The target is a T9SS type A sorting domain-containing protein from a Bacteroidota bacterium.

Target sequence: MTTQSLFGQYVENYKLSQHRGTVVLNWTITTGNVCDGVDIERSSDSIHFQVIGSIPGVCGSASEPRNYTFVDTAKNLVRKYYYRLNLRSLGLTEIISIYIPAPSDGWVTVFPNPAQGLVWLRLNDRSYRDSITLVLYSVHSGMSHQMRLFLSEEIRIPLLLEPGIYFYTIRLDLGISKSGLLAIY

Starting minibinder sequence: NEEKEEIEEEFEELAEEFQEGEGDEGRLERIYRQLEKLIRRARKKGFSVRMLEAFKEVVKIFLERVRRRNQ

Predicted starting complex, target first:
Amino acid sequence: MTTQSLFGQYVENYKLSQHRGTVVLNWTITTGNVCDGVDIERSSDSIHFQVIGSIPGVCGSASEPRNYTFVDTAKNLVRKYYYRLNLRSLGLTEIISIYIPAPSDGWVTVFPNPAQGLVWLRLNDRSYRDSITLVLYSVHSGMSHQMRLFLSEEIRIPLLLEPGIYFYTIRLDLGISKSGLLAIY
Amino acid sequence: NEEKEEIEEEFEELAEEFQEGEGDEGRLERIYRQLEKLIRRARKKGFSVRMLEAFKEVVKIFLERVRRRNQ
């Protein structure tokens, strides 16, 4: 008995959605469990895929459809991602994609600017509430200050900077960032 | 404006690359030269280059430090 293609026989309701930059992948296995399990793969170029999650298989008789959900919690650097499922011995699904809107220019603000003494960060888009890395470089000396902060609604930078012009970068773990200049007087 | 967005994306990629490591002389030289090209593109289109120039000055300082260490 020969099977030409098993993908269409095994997977239904295969789709992507997103909420505030978080991608959700849904699918249904129509013949119940897949004994070998499933790897979830993601790519930024549709050519080079990386495994971002796995769901172990269950061996045995399975006659009822089974629904699956995978949440991709990675913070996104790019506007478009490509996904596929690797059903291992059953092969690969077709590639599907989703556009993720870039953060608005104002997702985070450094204020006041210019500042005398104290400086704060304001989170303007709650979907980017997360840990960040803040780095500041003195434009004149190259002296650097790096800190890891949890960006809630408003946080104070725990450092008093000497007067000068600083180049700063605020970065989420997956490379979404904002850079700018900060003047201290 | 599509050209301004491209410049901003390239700038942020260079800033990220710079921050991922201290970098060797070759890596810093490449970032510096790419910044120079990006600044010329921005000026040609009439975009502000203040932030790009400030970052270039920071990269220059780091590059000079590495060159002194390699003597």

All structures and binding outcomes here are computed predictions, not experimental measurements.

Step 1 makes the binder replacement E12I in helix 1, where the glutamate hydrogen-bonds to target S177 and S179, including the S179 backbone. Predicted affinity decreases sharply. The variant cannot be placed reliably, probably because an isoleucine side chain cannot form those bonds.

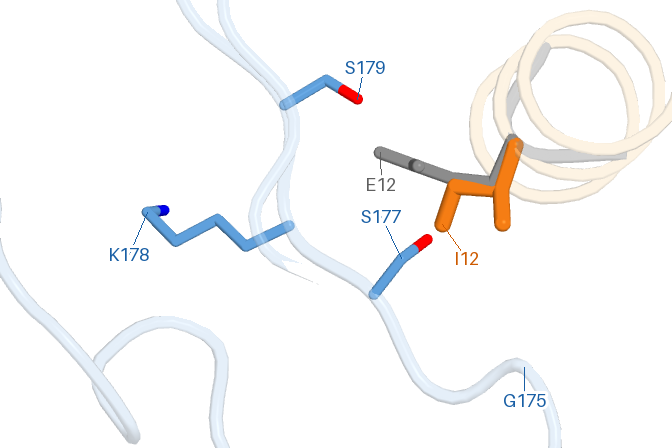
E12I overlaid on the earlier pose, with the old side chain gray, the new one orange and target residues, including S177 and S179, blue. Dashes in these pictures mark polar contacts in a single prediction; a bond that most other predictions lack is treated as absent in the text.

Step 2 combines Q19N in helix 1 with F62V in helix 3. Binder Q19 touches target V135 and Y137 and hydrogen-bonds to T169, while binder F62 rests on target Y137 and G142. The pair scores far below the starting design. Its binding geometry is uncertain; either shorter side chain may fail to reach its partners.

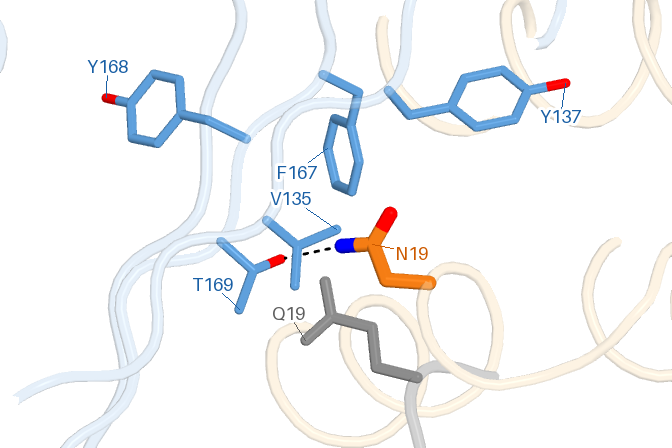
Q19N beside target V135, Y137 and T169.

Step 3 tries F18L and F62W, changing two binder rings that lie against target Y137. The calculation strongly disfavors the variant. No dependable complex emerges. The fit around Y137 may be sensitive to shape, though either replacement could be responsible.

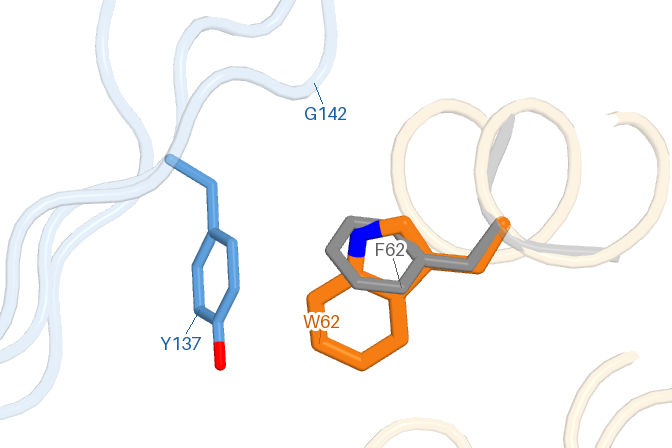
F62W overlaid on the earlier pose, near target Y137 and G142.

Step 4 pairs E12L with I61V. The glutamate bonds to target S177 and S179, and the isoleucine touches target S141 and G142. This is a much poorer predicted binder. Its contacts are unresolved, but step 1 suggests that losing the glutamate could be enough.

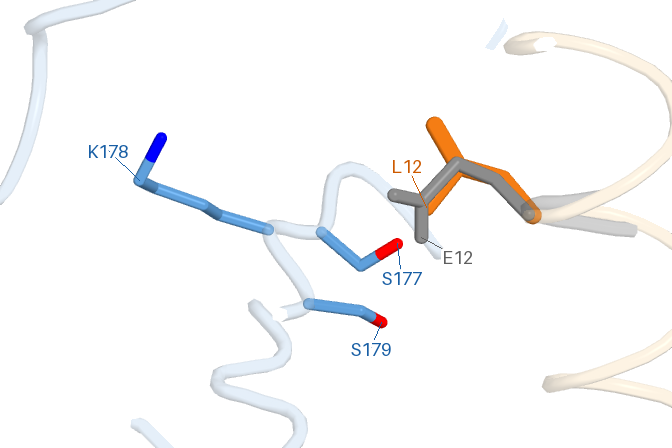
E12L overlaid on the earlier pose, near target S177, K178 and S179.

Step 5 introduces E9R and V58S. Binder E9 has no consistent partner, whereas V58 sits against target Y137 and V139. The combination is predicted to be highly deleterious. The binder finds no clear position, perhaps because serine gives up hydrophobic packing, although the charge reversal may also matter.

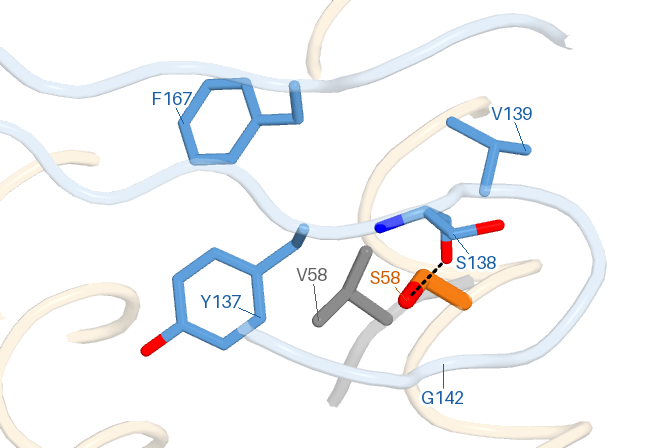
V58S near target Y137, V139 and F167.

Step 6 makes E12K and R65L, replacing residues that hydrogen-bond to target S177 and S179 and to the target S141 backbone, respectively. Predicted affinity decreases greatly. No trustworthy arrangement is found. Lysine cannot accept hydrogen bonds as glutamate does, and leucine cannot donate them as arginine does, so both sites may suffer.

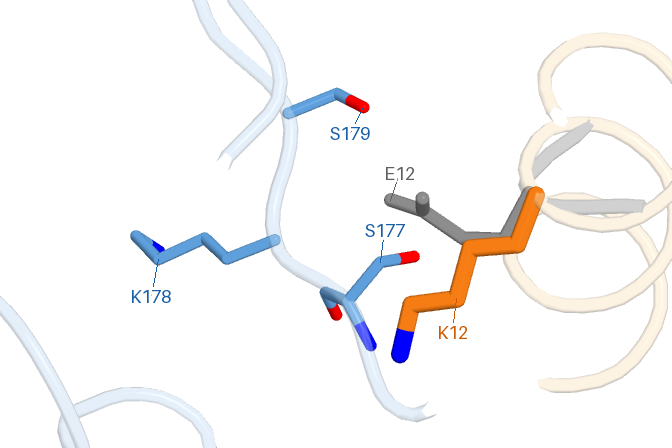
E12K overlaid on the earlier pose, beside target S177, K178 and S179.

Step 7 tests E16V in helix 1, where the glutamate forms a salt bridge with target R171. The variant scores above the starting design and becomes the running best. Binder V16 still leans on target R171, and binder E9 gains contact with target R79. Packing may serve as well as charge here, since exposed salt bridges often contribute little.

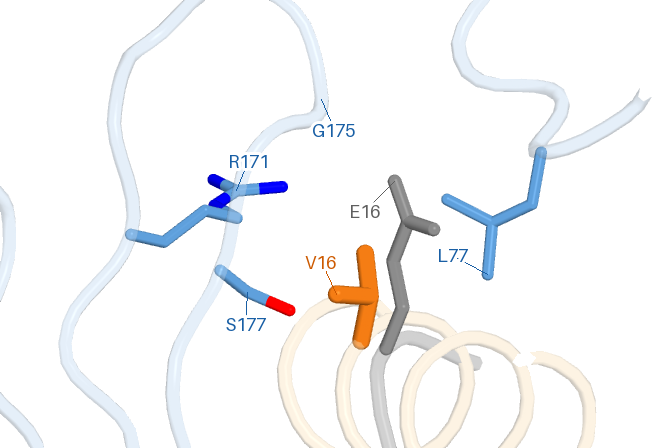
E16V near target L77, R171 and S177.

Step 8 adds E20D and F55Y to that design. Binder E20 makes a salt bridge with target R171, and binder F55 meets target F167. The result falls far below the running best. It has no reliable placement; aspartate may be too short, or the tyrosine hydroxyl may suit the hydrophobic contact poorly.

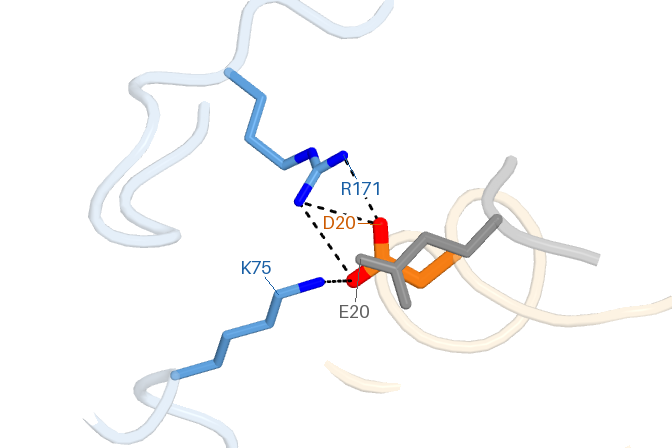
E20D with target K75 and R171.

Step 9 brings F11K and A15V into helix 1. The phenylalanine lies on target F167 and S179, while the alanine only grazes target F167, T169 and S179. Predicted affinity increases greatly, and both replacements are kept. Binder K11 hydrogen-bonds to target S179, and binder V15 fits against target F167 and T169. Binder Q19 gains a hydrogen bond to target Y137, while binder E12 loses contact with target K178. Valine plausibly fills spare room as lysine supplies a polar partner, but their contributions cannot be separated.

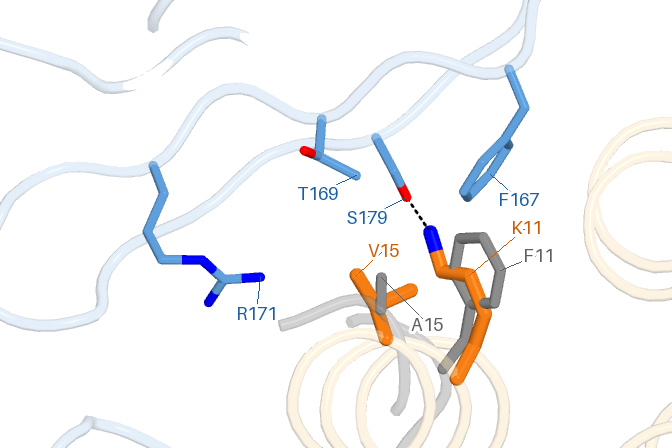
A15V and F11K with target F167, T169, R171 and S179.

Step 10 makes E22F in a binder loop, where the glutamate hydrogen-bonds to target Y137. The calculation disfavors it. The new ring finds no lasting partner, so a hydrogen bond seems to be lost with nothing in return.

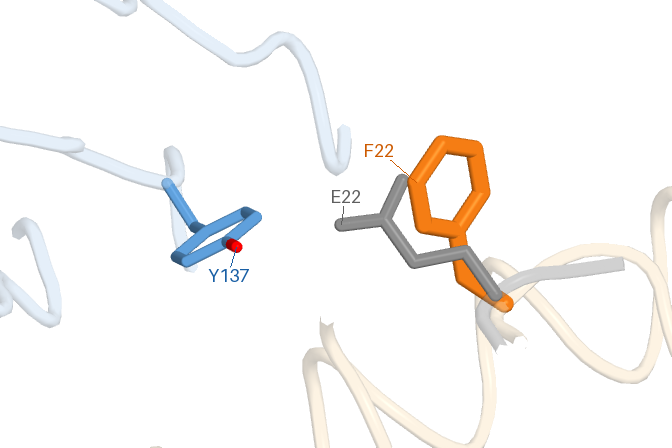
E22F with target Y137.

Step 11 combines M51W and R65H in helix 3. The methionine covers target F167, S179 and G180; the arginine bonds to the target S141 backbone and touches G142. The variant is a far poorer predicted binder. Where it sits is unclear. Tryptophan may be too bulky, or histidine too short.

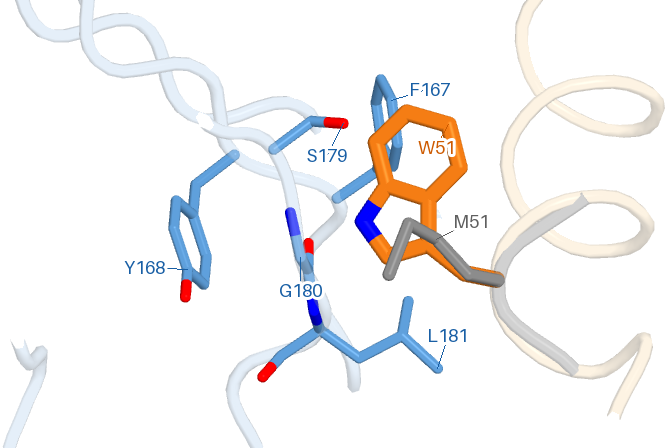
M51W overlaid on the earlier pose, near target F167, S179, G180 and L181.

Step 12 tries V16Q and F62Y. In the running best, the valine touches target L77, and the phenylalanine touches target Y137 and G142. The pair is predicted to be about neutral and is not kept. Binder Q16 only brushes target L77 and R171, while binder Y62 retains the ring's contacts and hydrogen-bonds to the target G142 backbone. Binder E12 also regains target K178. Gains and losses may cancel, or neither replacement may matter much.

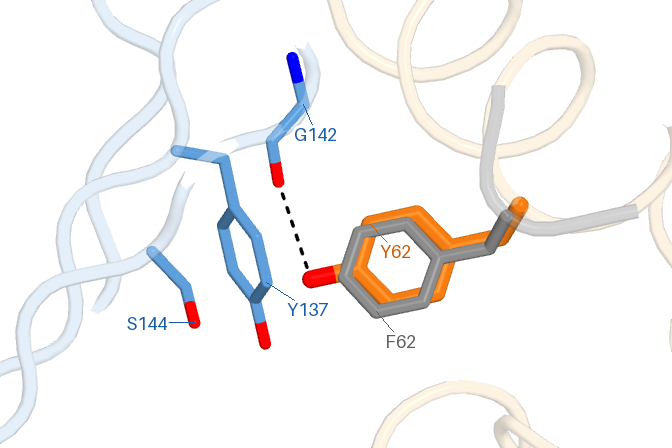
F62Y beside target Y137, G142 and S144.

Step 13 makes E57F in helix 3, where the glutamate rests against target V139. Predicted affinity decreases. The ring hardly reaches V139, suggesting that a flexible chain fits here better than a rigid aromatic one.

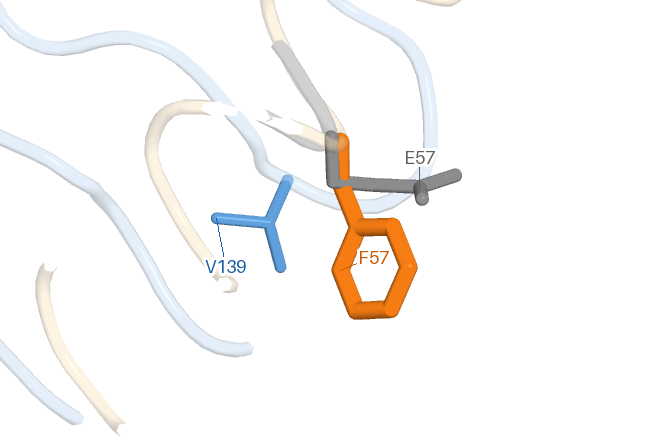
E57F with target V139.

Step 14 pairs E13R with Q19L. The glutamate touches target L77, and the glutamine hydrogen-bonds to target Y137, T169 and R171. Together they are predicted to be strongly deleterious. Binder R13 scarcely meets target L77, and binder L19 lies against target Y137 and T169 without hydrogen bonds, although binder E20 gains a salt bridge to target R171. The lost bonds are a likely cause, but Q19L is not tested alone.

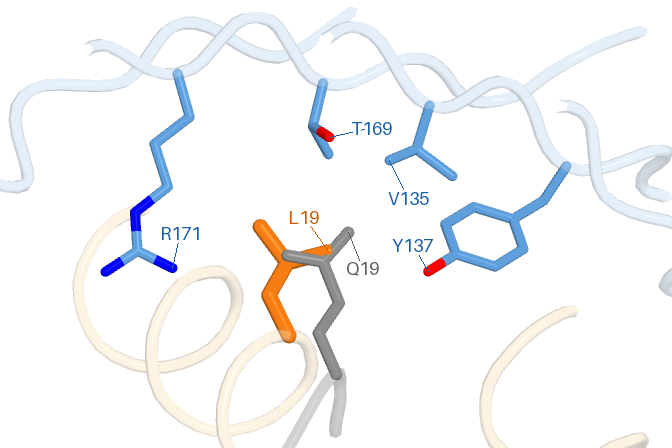
Q19L among target V135, Y137, T169 and R171.

Step 15 introduces M51I and E57R. The methionine contacts target F167, S179 and G180, and the glutamate contacts target V139. The calculation favors this variant, making it the running best. Binder I51 now sits on target F167, G180 and L181, binder R57 keeps the contact with target V139, and binder E12 again touches target K178. Branched isoleucine may suit the hydrophobic patch, while arginine preserves a flexible chain; either could account for the gain.

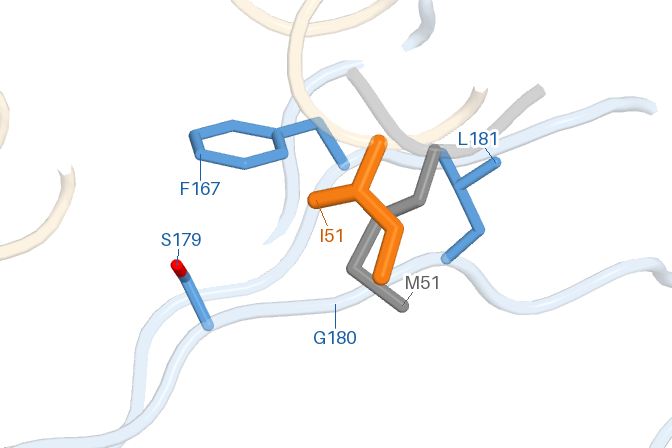
M51I with target F167, S179, G180 and L181.

Step 16 tests Q19Y and I51N. The glutamine bonds to target Y137 and T169, and the isoleucine lies on target F167, G180 and L181. The variant scores below the running best. Binder Y19 touches target V135 and R171 and bonds to T169, but not Y137. Binder N51 touches target G180 and bonds to the L181 backbone, but leaves F167. Elsewhere, binder E8 forms a salt bridge with target K178, binder K11 bonds to the target S179 backbone, and binder E12 packs against target S177. These additions apparently fail to offset the losses at target Y137 and F167.

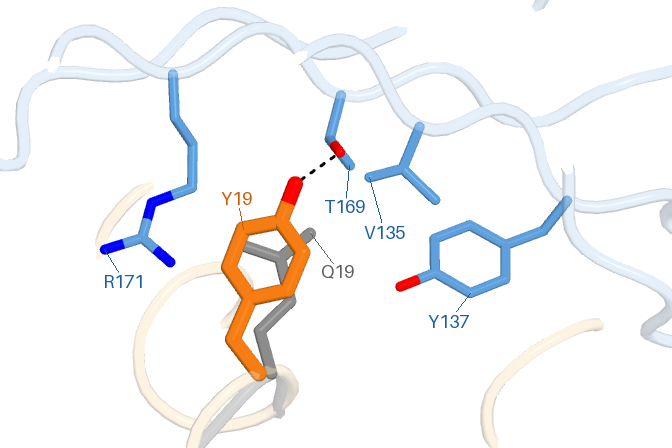
Q19Y with the old binder overlaid on the new pose, near target V135, Y137, T169 and R171.

The best design overall comes from step 15 and carries F11K, A15V, E16V, M51I and E57R. It is a far better predicted binder than the start, with a confidently modelled interface.

Final sequence: NEEKEEIEEEKEELVVEFQEGEGDEGRLERIYRQLEKLIRRARKKGFSVRILEAFKRVVKIFLERVRRRNQ

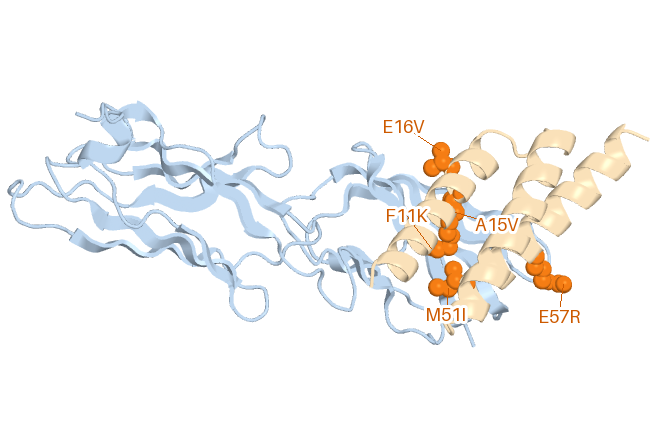
The whole final complex, with the target pale blue, the binder pale orange and side chains that differ from the start as orange spheres.

Against this target, the predictions favor hydrophobic packing bordered by specific hydrogen bonds. Binder V15, I51 and F55 cover target F167, binder A54 meets target L181, and binder F18, V58 and F62 surround target Y137, with binder I61 on target S141 and G142. The favored polar groups are binder E12 for target S177 and S179, binder K11 for target S179, binder Q19 for target Y137 and T169, binder E22 for target Y137, and binder R65 for the target S141 backbone. Valine is preferred to glutamate at binder position 16, and a long, flexible side chain appears to suit 57.

The clearest things to avoid are hydrophobic replacements for binder E12 or E22 and phenylalanine at 57. More tentatively, because the evidence comes from paired replacements, the predictions discourage replacing Q19 or R65, putting tryptophan at 51 or 62, and introducing polar groups at 51, 55 or 58.